Fitting a helical minibinder to a bacterial phasin domain protein

A site built from helices and lined largely with nonpolar side chains poses a problem of fit: a partner must displace water from an uneven, greasy surface while accommodating the polar groups scattered across it. Our example is a bacterial phasin domain-containing protein, paired with a 63-residue minibinder.

The target sequence is: MEKKRMARARATRRKQEEIPMIDEKKTQEKAVETMTVWADANQRVLSQMVEFSTAAAKESVRLYGELQQSAIEALREPQNVFKLFEVQMQAWTRSAERLQTSAEQAGKGIQETCTGVASKMKDVYSKN

The starting binder is: MSSSLSGLSRRLRRRFFRAFFRYIAPILEDFHRELARIVRDAGDEEGARFFESQWRAIKRRYA

Backbone model:
Amino acid sequence: MEKKRMARARATRRKQEEIPMIDEKKTQEKAVETMTVWADANQRVLSQMVEFSTAAAKESVRLYGELQQSAIEALREPQNVFKLFEVQMQAWTRSAERLQTSAEQAGKGIQETCTGVASKMKDVYSKN
Amino acid sequence: MSSSLSGLSRRLRRRFFRAFFRYIAPILEDFHRELARIVRDAGDEEGARFFESQWRAIKRRYA
């Protein structure tokens, strides 16, 4: 009776160890692959955000320079305040249009990345 | 010295950045929601909760 209890306990423990080890190893491998695919997506999305941030920084400096230069030129030729206003409004409009185009391109790239990564994630889990 | 012009440049960059984030936030929310669905359907509940936490963090910040 004592030997049967010990054998049953050992068999139960052995089964539990094998099952958790097998499930844990496969679960851990899927978790690593999932995080790798997700990390790649984050890096690609971040690259698109950095590209837009770079464009925004460059355009801010360029716009600042255009507004400053037009104001200086107006001081040299102080005839028409409406002309200065018109020039500065045009500079603002051009900057806004350039940045909208950059935002749309970055947004398209982000959407394409997300769509492709979702498809790749389905592939990770279909390899059962 | 033009602290107002420097402040204008900073406000301009902040405005562009805010508009861009509002544009992409729904894309990122939908992405993480779909990832959570994919992994939950495959039985990975921990992964699903992880991706849901990312979706909720994005919504909280930029909703």
């Amino acid at each position: 009776m004592e030997k049967k209890r010990m054998a049953r306990a050992r068999a139960t423990r052995r089964k539990q160890e094998e099952i958790p080890m097998i499930d844990e190893k496969k679960t851990q491998e899927k978790a690593v692959e999932t995080m790798t695919v997700w990390a790649d997506a984050n890096q690609r999305v971040l690259s698109q955000m950095v590209e837009f941030s770079t464009a925004a920084a460059k355009e801010s400096v360029r716009l600042y320079g255009e507004l400053q230069q037009s104001a200086i030129e107006a001081l040299r030729e102080p005839q028409n305040v409406f002309k200065l206003f018109e020039v500065q409004m045009q500079a603002w409009t051009r900057s806004a249009e350039r940045l909208q185009t950059s935002a749309e391109q970055a947004g398209k790239g982000i959407q394409e990345t997300c769509t492709g990564v979702a498809s790749k994630m389905k592939d990770v889990y279909s390899k059962n | 010295m033009s602290s107002s012009l420097s402040g204008l440049s900073r406000r301009l960059r902040r405005r562009f950045f805010r508009a861009f984030f509002r544009y992409i936030a729904p894309i990122l929310e939908d992405f993480h929601r779909e990832l959570a669905r994919i992994v939950r359907d495959a039985g990975d509940e921990e992964g699903a909760r992880f991706f849901e936490s990312q979706w909720r963090a994005i919504k909280r910040r930029y909703a």

All structures here are computed predictions, and each outcome comes from scoring the modelled interface, with nothing measured. Every design is built on the best so far, called the incumbent, and compared with it. Substitutions always belong to the binder.

We begin with H32R, in the binder's first helix, where the histidine lies against target W38 and hydrogen bonds to it. The design is inferior by the score and is set aside. Arginine finds no lasting partner, and binder L28 loses target V45. Binder L35 and W55 now reach the tryptophan, but their packing apparently cannot replace a compact ring with a well-placed hydrogen bond.

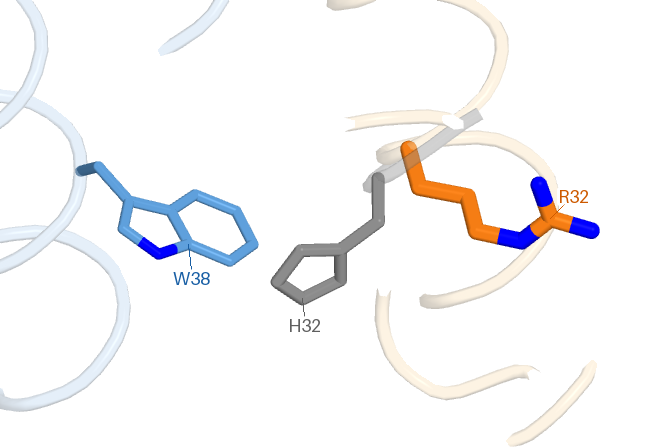
H32R beside target W38, with the old side chain gray, the new one orange and target residues blue. Only one of the repeated predictions is pictured each time, with dashes for its possible hydrogen bonds; the discussion ignores those that don't recur across predictions.

Y23S replaces a first-helix tyrosine that only grazes target A103, E104 and G107. The score is essentially unchanged, so the incumbent stays. Serine makes no persistent contact, which suggests that the large ring contributes little in this setting.

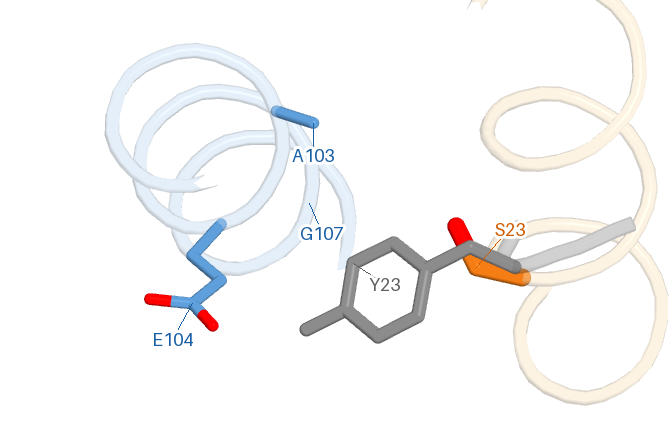
Y23S near target A103, E104 and G107.

Earlier in that helix, binder R13 rests on target A57. With R13L, the design comes out about level and is not kept. Leucine settles on target A56 while binder F16 loses that same alanine, so the packing seems merely redistributed.

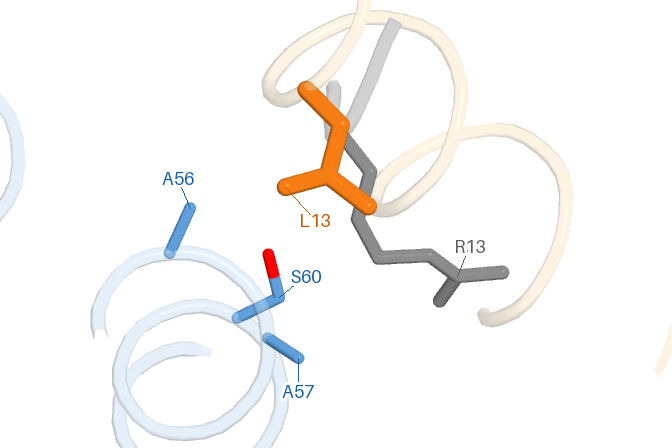
R13L with target A56, A57 and S60.

F16R puts a charge in place of a first-helix ring that covers target F52, A56 and L99. The score hardly separates it from the incumbent, which remains. Of those partners, arginine retains only L99. Its hydrocarbon stem may stand in for part of the ring, though the contacts do not explain why the losses cost so little.

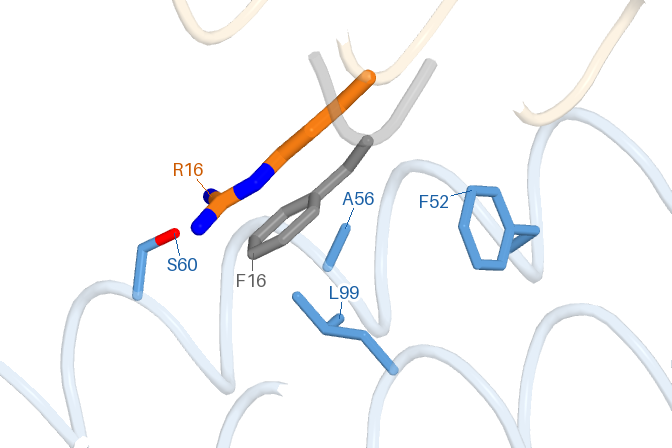
F16R among target F52, A56, S60 and L99.

Y23I returns to the tyrosine that skims target A103, E104 and G107. The result is a near tie, and tyrosine stays. Isoleucine packs against target A103 and binder I27 gains target G107, so added nonpolar contact need not bring an advantage.

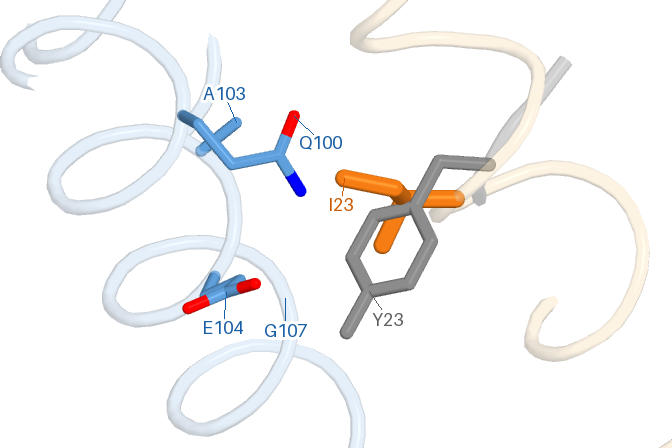
Y23I facing target Q100, A103, E104 and G107.

I24K+F51W alters both helices. Binder I24, in the first, touches target M49 and I110, while F51, in the second, touches target T34, M35 and W38. This design is far inferior by the score and is dropped. It cannot be placed reliably on the target, so there are no new contacts to read. A buried lysine charge or an oversized tryptophan could each be responsible.

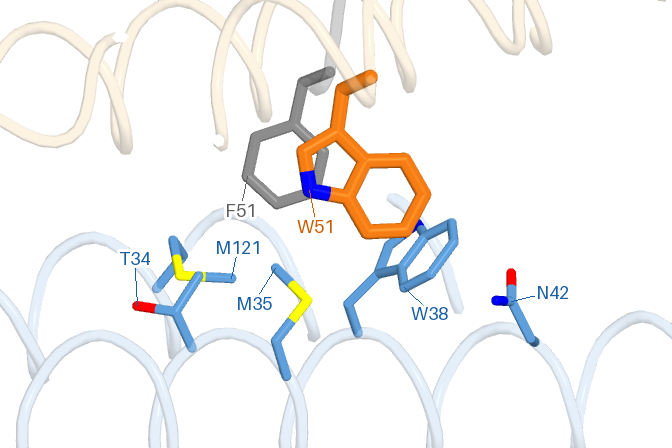
F51W laid onto the earlier design's pose, with target T34, M35, W38, N42 and M121.

Y23K brings a positive charge to the spot where tyrosine brushes target A103, E104 and G107. By the score it is comparable to the incumbent, which holds. Despite the nearby glutamate, lysine forms no stable contact, perhaps because its flexible tip is well satisfied by water.

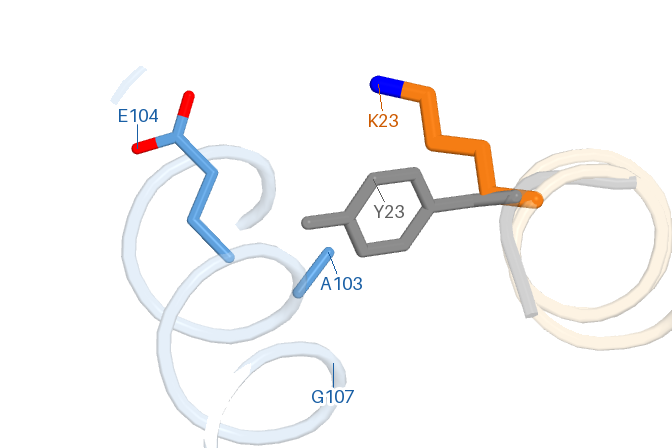
Y23K alongside target A103, E104 and G107.

V39A trims a valine that leans on target Y125 near the end of the first helix. The design is superior by the score and becomes the incumbent. Alanine still touches the tyrosine, and binder I38 now reaches it too, although binder F51 loses target T34. The smaller side chain probably lets the ring nestle closer, and alanine also suits a helix better than valine does.

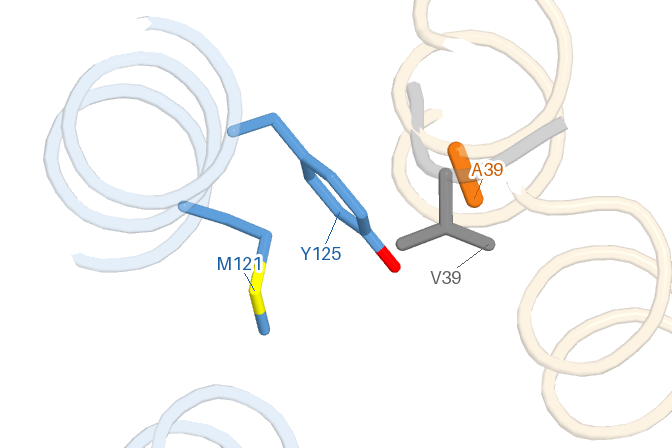
V39A next to target M121 and Y125.

R13K+I24V makes two conservative changes in the first helix. In this incumbent, R13 contacts target A56 and A57, and I24 contacts target I110. The pair proves superior by the score, and both are carried forward. Lysine lies on target S53 and T54, and valine on target M49. Binder L12 and F16 gain target A57, with F16 also reaching S53, while the contacts of binder L5 with target Y64 and L12 with target W92 disappear. The helix appears to reseat itself, but neither substitution can be credited alone.

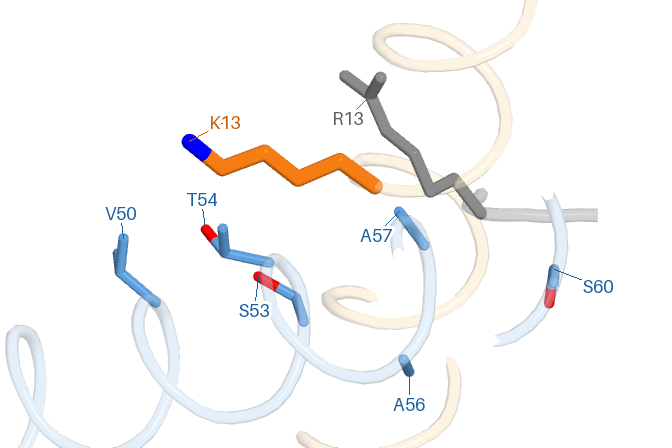
R13K with target V50, S53, T54, A56, A57 and S60.

K13L+H32F replaces that lysine, on target S53 and T54, together with the histidine hydrogen bonded to target W38. By the score the result is far inferior, and neither is kept. Leucine moves to target A56, binder L12 and F16 lose their recent gains, and phenylalanine only grazes the tryptophan. Losing the hydrogen bond is a plausible cause, consistent with H32R. However, leucine at position 13 was neutral only in an earlier background and may share the blame.

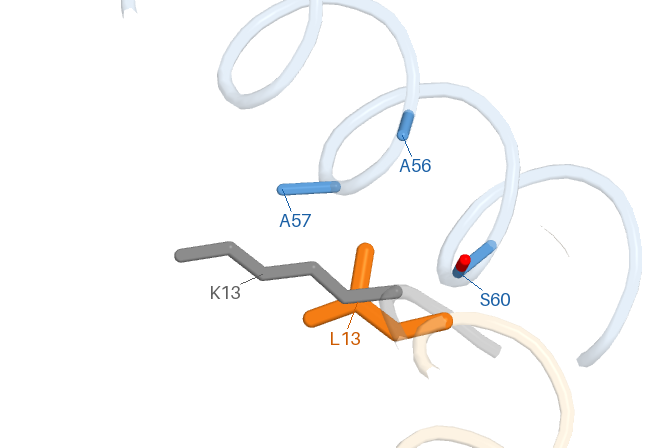
K13L near target A56, A57 and S60, with the old binder laid onto the new pose.

I58M changes a second-helix residue that has no regular contact with the target. It is inferior by the score, so isoleucine remains. Methionine makes no lasting contact either, and binder K13 loses target S53. The contacts offer little explanation, though an effect on the binder's own packing is possible.

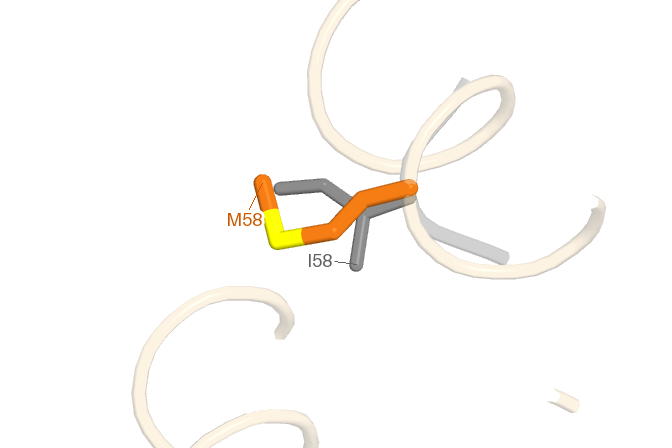
I58M, with no target residue close enough to be drawn.

In the first helix, L35F enlarges a leucine seated on target A118 and M121. The design is inferior by a wide margin and is discarded. No dependable arrangement of the complex emerges. One reasonable inference is that a broad, rigid ring cannot fit the space leucine occupies.

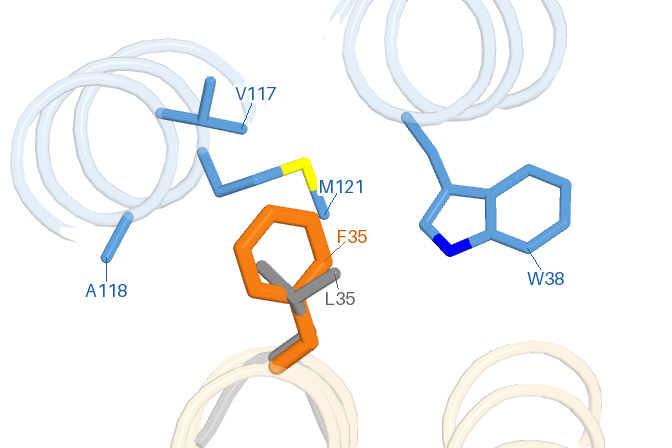
L35F with target W38, V117, A118 and M121.

F21W enlarges a first-helix ring that rests on target M49. The score marks it inferior, and phenylalanine stays. Tryptophan keeps the methionine contact, but binder K13 leaves target S53 and T54, and binder L12 trades target A57 for L63 and W92. Extra bulk here may shift the early turns of the helix.

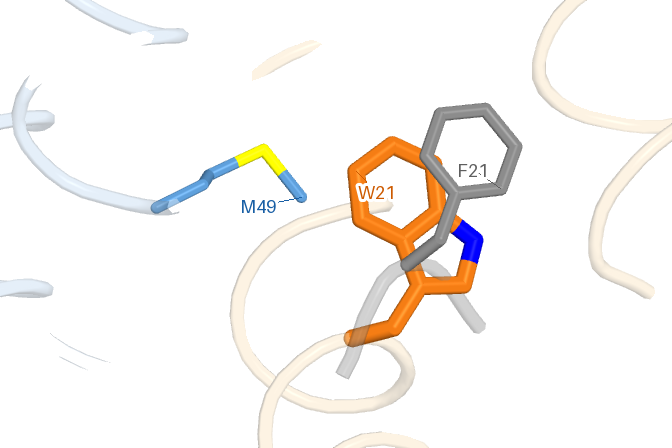
F21W against target M49.

L12E places an acid in those early turns, where leucine touches target A57. This design is inferior by the score and is not retained. Glutamate has no steady partner, and binder K13 and F16 both lose target S53. A carboxylate probably prefers water to an alanine methyl group, loosening its neighbours as well.

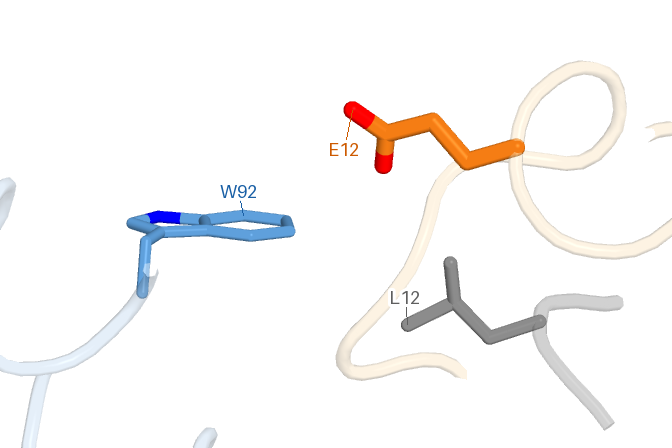
L12E and target W92, with the old binder laid onto the new pose.

F51M exchanges the second-helix ring lying on target M35 and W38 for a flexible nonpolar chain. The design is superior by the score and takes over as incumbent. Methionine keeps target W38 and reaches M121 in place of M35, while farther off binder K13 trades target S53 for A57. A chain that can bend plausibly fits between the tryptophan and methionine better than a flat ring.

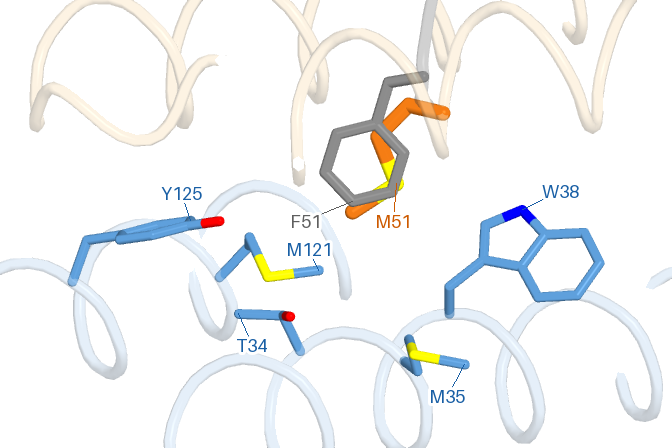
F51M among target T34, M35, W38, M121 and Y125.

F17E+Q54R introduces two charges. Binder F17, in the first helix, covers target L46, M49 and V50, and Q54, in the second, touches target W38. The combination is inferior by the score, leaving the incumbent in place. Arginine keeps the tryptophan contact, whereas glutamate leaves the nonpolar patch and hydrogen bonds to target S53. That bond may be poor payment for the lost packing, although the two effects are not separated.

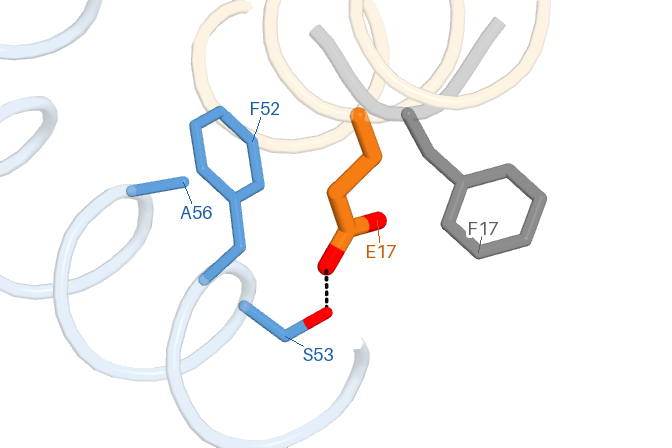
F17E with target F52, S53 and A56, the old binder laid onto the new pose.

S9V alters a serine early in the first helix that just reaches target A57. The score shows no real difference, and serine is retained. Valine only brushes target A57 and V61, presumably burying too little surface to matter.

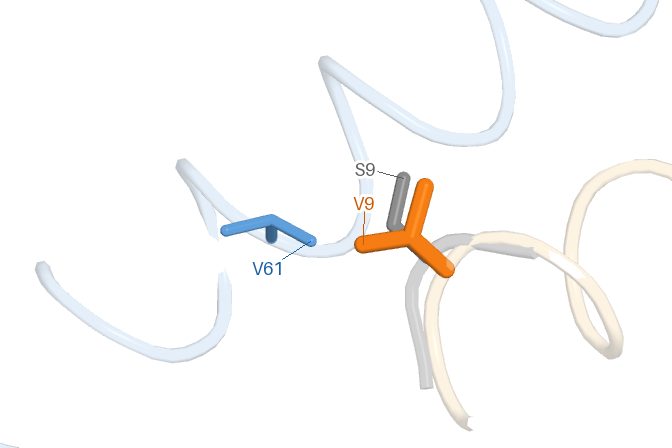
S9V near target V61.

Y23R revisits the tyrosine, which in the present incumbent packs against target A103. The design is far inferior by the score and is rejected. Arginine merely skims target Q100, A103 and E104, while binder L12, K13 and F16 lose target A57, T54 and S53, respectively. Since serine, isoleucine and lysine were tolerated earlier, neither charge nor loss of the ring is a sufficient explanation. The cause may be particular to arginine, or tyrosine may matter more in this background.

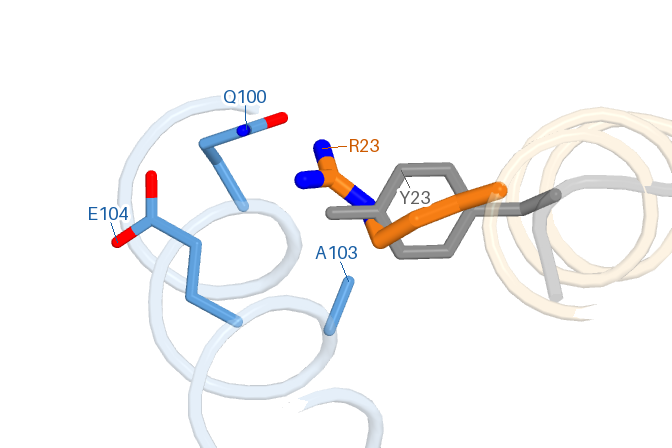
Y23R facing target Q100, A103 and E104.

S9A+Y23R changes both the serine that grazes target A57 and the tyrosine on target A103. It too is far inferior by the score, and the incumbent stands. Alanine lightly touches target Y64, while arginine packs on target A103 and E104 and forms a salt bridge with the latter. Meanwhile binder L12 and K13 lose target A57, and K13 also loses T54. The ion pair seemingly cannot offset a disturbance farther along the helix.

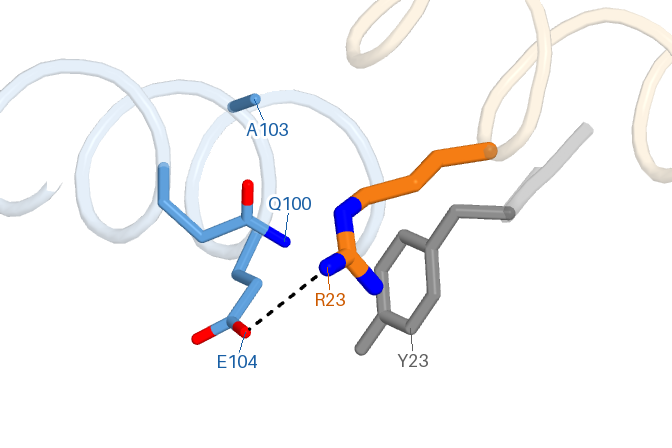
Y23R with target Q100, A103 and E104, the old binder laid onto the new pose.

The best design overall carries R13K+I24V+V39A+F51M. It is far superior to the start by the score, and its interface is predicted with confidence.

Its sequence is: MSSSLSGLSRRLKRRFFRAFFRYVAPILEDFHRELARIARDAGDEEGARFMESQWRAIKRRYA

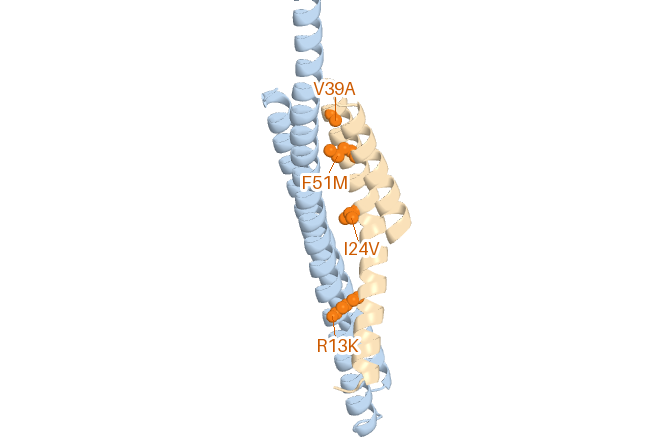
The whole final complex, with the target pale blue, the binder pale orange and side chains that differ from the start as orange spheres.

For this target, the predictions favor a long nonpolar stripe on the binder's first helix. Binder F17, F20 and F21 gather around target M49, L28 meets target V45, F31 covers target A41, C114 and V117, and L35 and I38 sit on target A118 and M121. Several of these were never varied, so their importance is inferred from contacts. Earlier in the helix, the favored arrangement puts L12, K13 and F16 along the target stretch from S53 to A57, with K13 supported only jointly with V24. Positions 9 and 16 each tolerate a quite different side chain in the settings tried.

Two target aromatics organize the other end. At W38, the predictions favor a hydrogen-bonding histidine at binder position 32 and a flexible methionine at 51, with F50 and Q54 alongside. At Y125, they favor a small alanine at binder position 39, accompanied by I38, A42 and a hydrogen bond from loop residue D44.

The predictions disfavor extra bulk at binder positions 21 and 35, an acid at 12, methionine at 58, arginine at 32 and, in the final background, arginine at 23. Charges at 17 and 24 are suspect, though seen only in paired substitutions. Overall, they favor nonpolar side chains sized to their space, and a new hydrogen bond or salt bridge is no assurance of stronger predicted binding when packing is lost along with it.